Mutating a nanobody against an excisionase-family DNA-binding protein

The target is a DNA binding domain-containing protein of the excisionase family, from Micromonosporaceae.

Target sequence, possibly one domain of the protein: MKTDRPAGHPQRFYTVAEAAQLLRTCDMTLYRSIRAGEFPAIRIRGRYVVPAKAIDAMEAEALTNGLVDVADYCPRSVA

Starting nanobody, numbered sequentially along the chain: QVQLQESGGGLVQPGGSLRLSCAASGTFRRSSLLGWYRQAPGKERELVASITGGGDPVYAESVEGRFTISRDNVKNTLYLQMNSLKPEDTAMYYCRDFFRKSWGQGTQVTVSS

Nothing here was measured: every structure and every effect on binding is a computed prediction.

Round 1. We began with D56Q, in the binder's CDR2. The original aspartate lay against K53, on a target helix, and formed a salt bridge with it. With D56Q, the binder was expected to bind less tightly. The variant could not be placed reliably on the target. Glutamine is polar but neutral, so the likely cost was the lost charge pairing. The starting design remained our baseline, the best design so far.

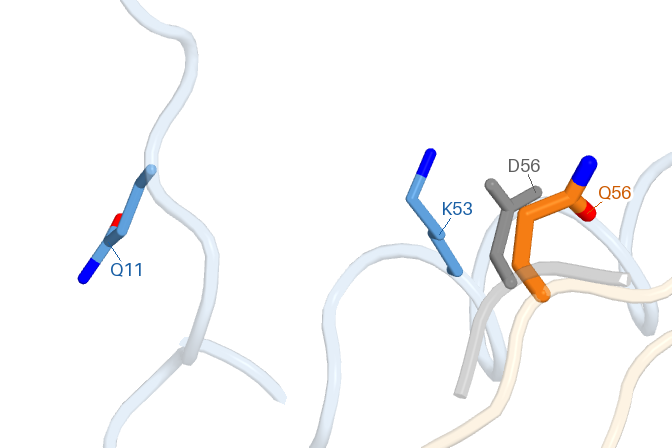
D56Q near target Q11 and K53, with the old side chain in gray, the new one in orange and target residues in blue. Dashes in these pictures mark polar contacts in a single prediction; the description keeps to bonds found in a majority of the models.

Round 2. D56Y put an aromatic ring in place of the same aspartate, the partner of target K53. The complex with this variant was predicted to be weaker than the baseline complex, and its arrangement was uncertain. A tyrosine can lie along a lysine side chain, but it brings no negative charge, and its bulk apparently did not make up for that. We kept D56.

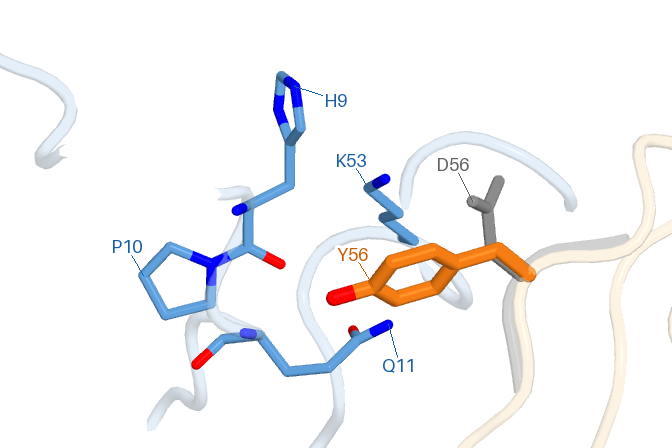
D56Y, with the variant laid onto the earlier design's pose, near target H9, P10, Q11 and K53.

Round 3. L33I changed a CDR1 leucine that rested on target P40 and A54. Following L33I, the binder was predicted to bind about as strongly as before. Isoleucine kept those contacts and also reached target A57 and M58. Elsewhere, binder R29 formed a salt bridge with target E61, and binder F98 met target E38. Either branched hydrophobic residue seemed to suit this patch, but the extra contacts brought no clear gain, so L33 stayed.

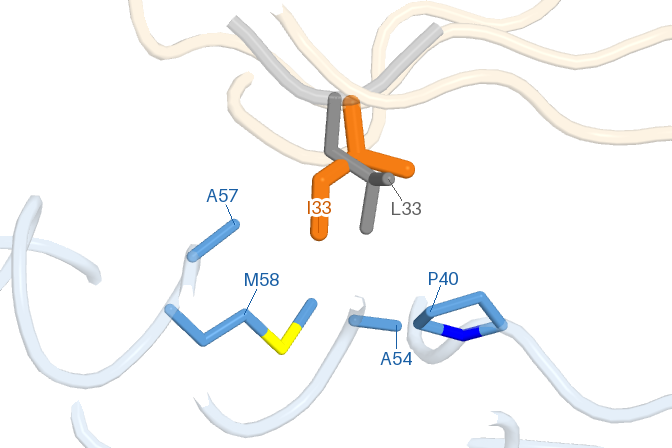
L33I beside target P40, A54, A57 and M58.

Round 4. S31Y enlarged a CDR1 serine that only grazed target E61. Our model estimated that S31Y diminished binding, and it gave no dependable placement for the variant. One plausible reading is that a large ring did not fit where serine approached the target helix. The baseline was unchanged.

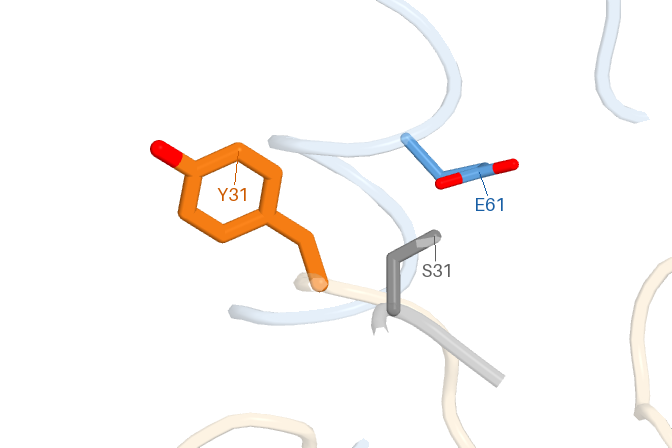
S31Y beside target E61.

Round 5. R96T replaced a CDR3 arginine that hydrogen-bonded to the backbone of target G37. Relative to the baseline, R96T seemed in the model to leave complex formation essentially unaffected. Threonine made no lasting contact with the target, while the bridge from binder R29 to target E61 appeared again and binder F99 reached target A57. Either the arginine's hydrogen bond contributed little or these changes offset its loss. We retained R96.

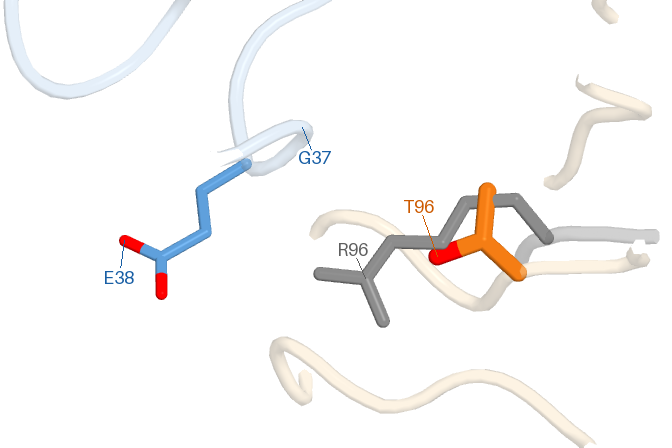
R96T near target G37 and E38.

Round 6. G54R added a long, positively charged side chain at a CDR2 glycine that had no persistent contact with the target. With G54R, the binder was expected to bind about as tightly. The arginine found no steady partner either, probably because this position lay outside the binding surface. Binder R29 once more paired with target E61, without a clear benefit, and the mutation was not kept.

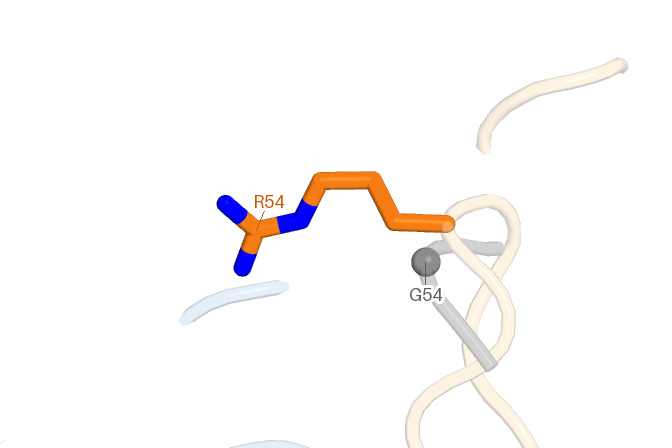
G54R, with no target residue close enough to be drawn.

Round 7. P57T altered a CDR2 proline whose backbone hydrogen-bonded to Q11, in a target loop. The modelled complex with the P57T variant was about as tight as the baseline complex. Threonine preserved that bond, although binder L47 lost touch with target A41. A main-chain interaction need not depend on the side chain, which may explain the tolerance. P57 stayed in place.

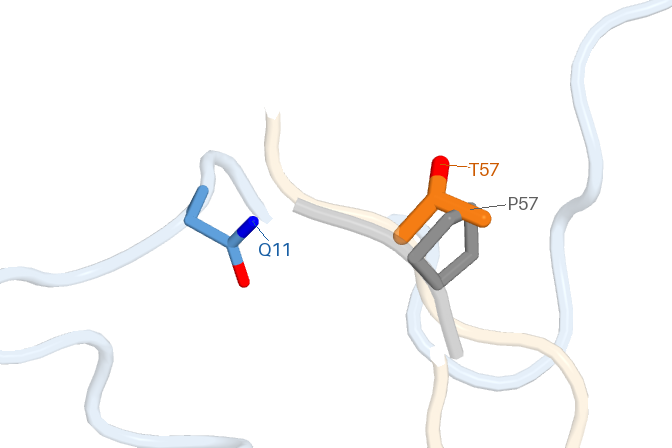
P57T beside target Q11.

Round 8. S31F returned to the CDR1 serine that lightly brushed target E61. Following S31F, the binder was predicted to bind more weakly, and the model could not settle on a position for it. Phenylalanine lacks tyrosine's hydroxyl, yet both fared poorly, which suggested that the bulky ring they share was the trouble. We kept the serine.

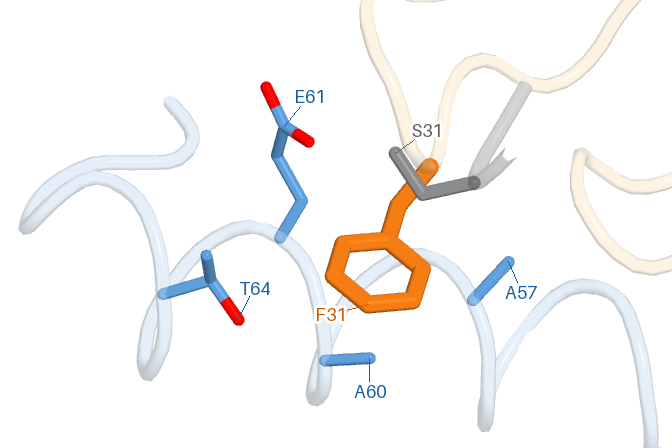
S31F near target A57, A60, E61 and T64.

Round 9. F98M exchanged a CDR3 phenylalanine that sat against F39 and P40 in a target loop. Our model estimated that F98M weakened binding, and it produced no trustworthy arrangement of the complex. Methionine is hydrophobic too, so greasiness alone was evidently not enough. A flat, rigid ring probably matched the target's phenylalanine and proline better than a flexible chain did. F98 was retained.

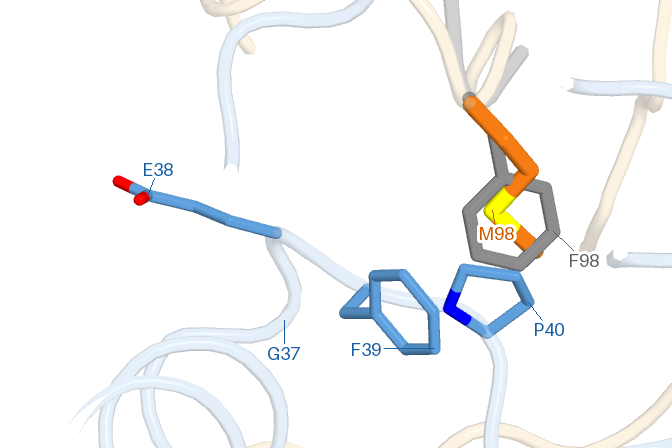
F98M beside target G37, E38, F39 and P40.

Round 10. D56L put a hydrophobic residue of similar shape in place of the aspartate that paired with target K53. Relative to the baseline, D56L was predicted to disfavor complex formation, and the variant's placement was again unreliable. Polar, aromatic and aliphatic replacements had now all fallen short. Each removed the negative charge, strengthening the inference that the salt bridge mattered. D56 stayed.

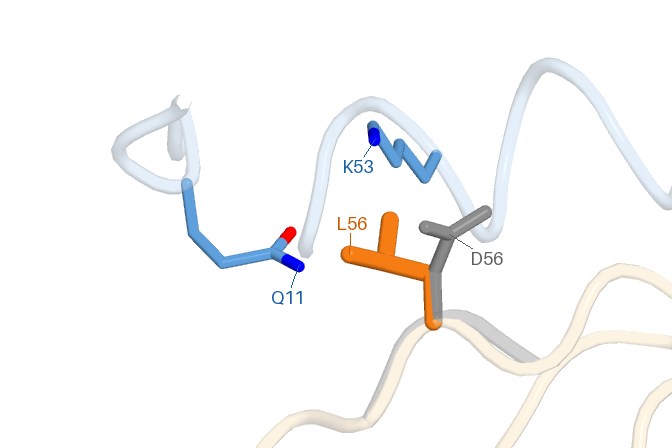
D56L, with the variant laid onto the earlier design's pose, near target Q11 and K53.

Round 11. V58A shortened a CDR2 valine that touched target Q11, F13 and P51. With V58A, the binder was expected to bind more tightly. Alanine kept only the contact with P51. Meanwhile the binder's own E61, in the framework, gained a backbone-to-backbone hydrogen bond with R43 on a target strand, and binder R29 bridged to target E61. That bridge had also appeared in rounds that brought no gain, so it was unlikely to be the whole explanation. The smaller side chain may have let the framework settle closer to the strand. V58A became the baseline.

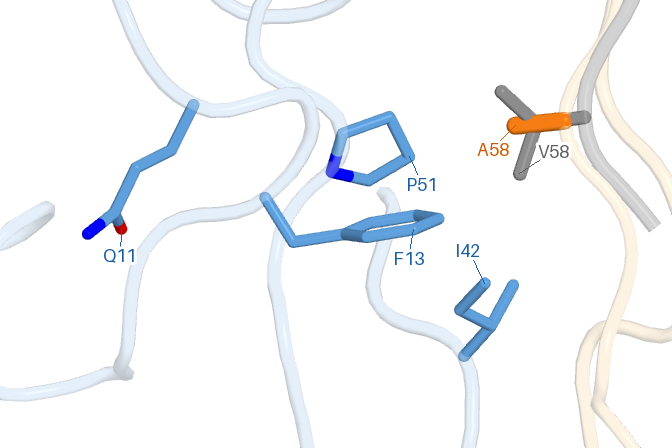
V58A near target Q11, F13, I42 and P51.

Round 12. L33M changed the CDR1 leucine, which in this baseline lay against target P40, A54 and M58. The complex with the L33M variant was predicted to be far weaker than the baseline complex, and its geometry was left in doubt. Isoleucine had been tolerated here, though on the earlier baseline, so the patch seemed to prefer a compact, branched side chain to a longer, flexible one. We kept L33.

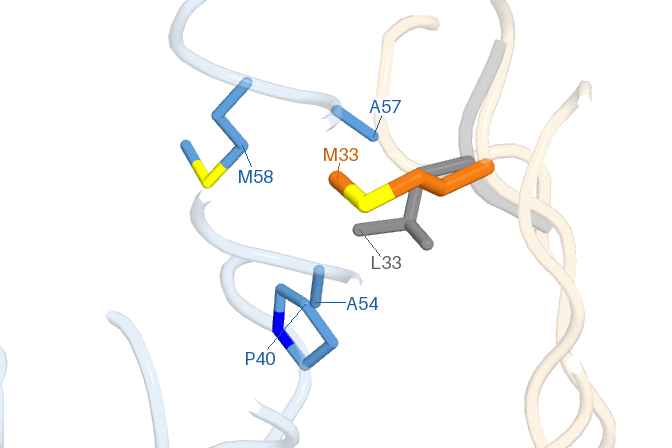
L33M beside target P40, A54, A57 and M58.

Round 13. F98S put a small polar residue in place of the CDR3 ring, which now touched target E38, F39 and P40. Following F98S, the binder was predicted to bind much more weakly, with no reliable placement on the target. Serine could presumably cover little of that loop. Together with the methionine result, this pointed to a need for a broad aromatic surface. The baseline stood.

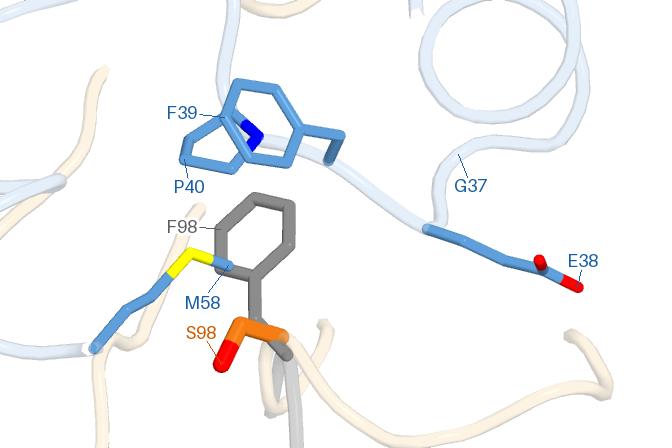
F98S, with the variant laid onto the earlier design's pose, near target G37, E38, F39, P40 and M58.

Round 14. K101G removed the side chain of a CDR3 lysine that made only glancing contact with target E38. Our model estimated that K101G left binding about the same. Glycine had no stable contact with the target. Although lysine and glutamate attract, this pair was probably too loosely associated to contribute much. The mutation was not carried forward.

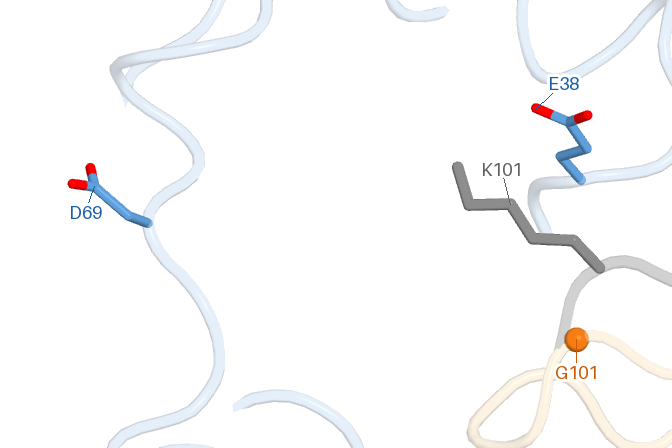
K101G near target E38 and D69.

Round 15. F98W placed a larger ring system at the CDR3 phenylalanine that lay against target E38, F39 and P40. Relative to the baseline, F98W was predicted to favor complex formation. Tryptophan kept those contacts and added a hydrogen bond to the backbone of target G37, while neighboring binder F99 lost contact with target M58. Tryptophan offers both the aromatic face that methionine and serine lacked and a ring NH that can donate a hydrogen bond, a likely reason for the gain. V58A+F98W became the baseline.

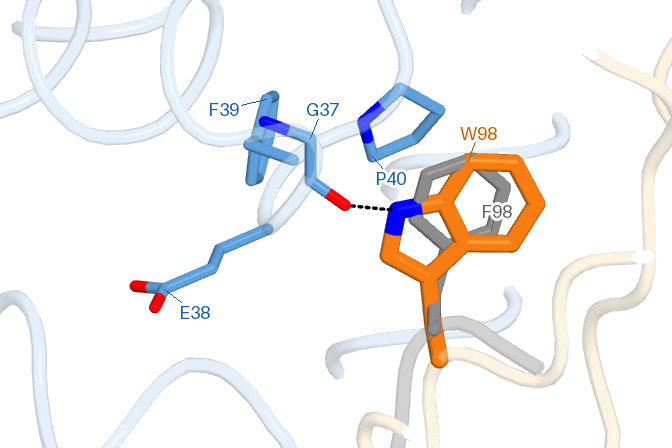
F98W beside target G37, E38, F39 and P40.

Round 16. F99A trimmed the next CDR3 residue. This phenylalanine had rested on target M58 and E61 in the starting design, but by now it only skimmed target L63. With F99A, the binder was expected to bind more tightly. Alanine made the same marginal contact, so the contacts at this position did not explain the gain. Removing an underused ring may have given binder W98 more room to settle. We kept the mutation.

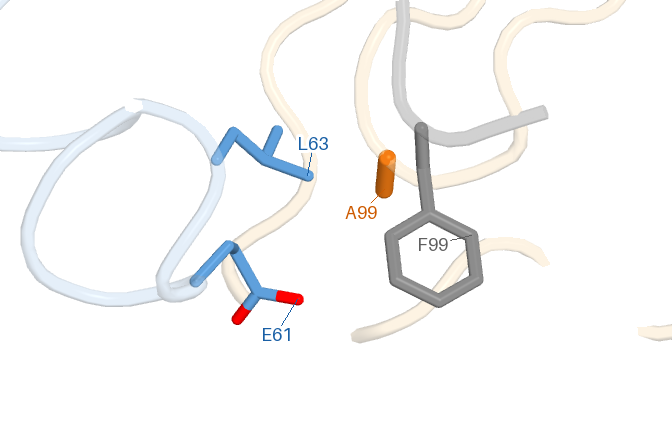
F99A near target E61 and L63.

The best design overall was V58A+F98W+F99A. It was predicted to bind far better than the starting nanobody, and its interface was modelled with confidence.

Final sequence: QVQLQESGGGLVQPGGSLRLSCAASGTFRRSSLLGWYRQAPGKERELVASITGGGDPAYAESVEGRFTISRDNVKNTLYLQMNSLKPEDTAMYYCRDWARKSWGQGTQVTVSS

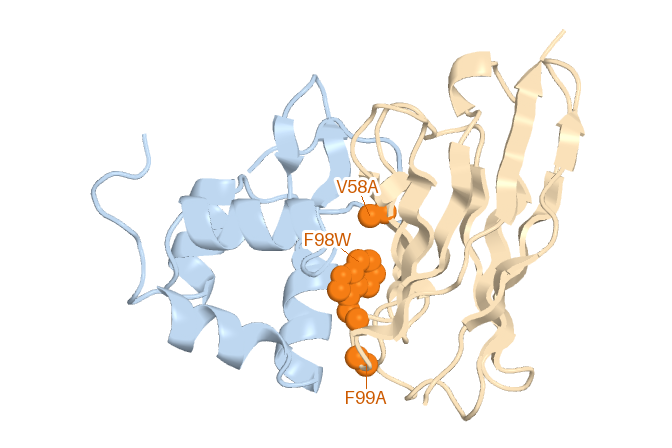
The whole final complex, with the target in pale blue, the binder in pale orange and the side chains that differ from the start as orange spheres.

So what did this target want from a binder? The predictions favored hydrophobic cover around target P40. At binder position 98 that meant an aromatic residue, with tryptophan the best of those tried; in the final model it touched target E38, P40 and M58 and hydrogen-bonded to the backbone of G37. At binder position 33 it meant a branched side chain, leucine or isoleucine, against target P40 and the helix carrying A54, A57 and M58. Alongside this patch, the predictions favored a negative charge at binder position 56, facing target K53.

Elsewhere they favored small side chains: serine at binder position 31, which ended up hydrogen-bonded to target E61, alanine at 58 against target P51, and alanine at 99 when next to W98. The framework also took part, though it was never mutated. Binder Y37 and W103 flanked target G37, binder L47 covered target P40 to I42, binder E44 paired with target R35, and binder E61 ran along target R43 to R45.

The substitutions tried at binder positions 54, 57, 96 and 101 made little predicted difference. What the predictions argued against was a neutral residue at 56, an aromatic ring at 31, methionine at 33, and giving up the ring at 98.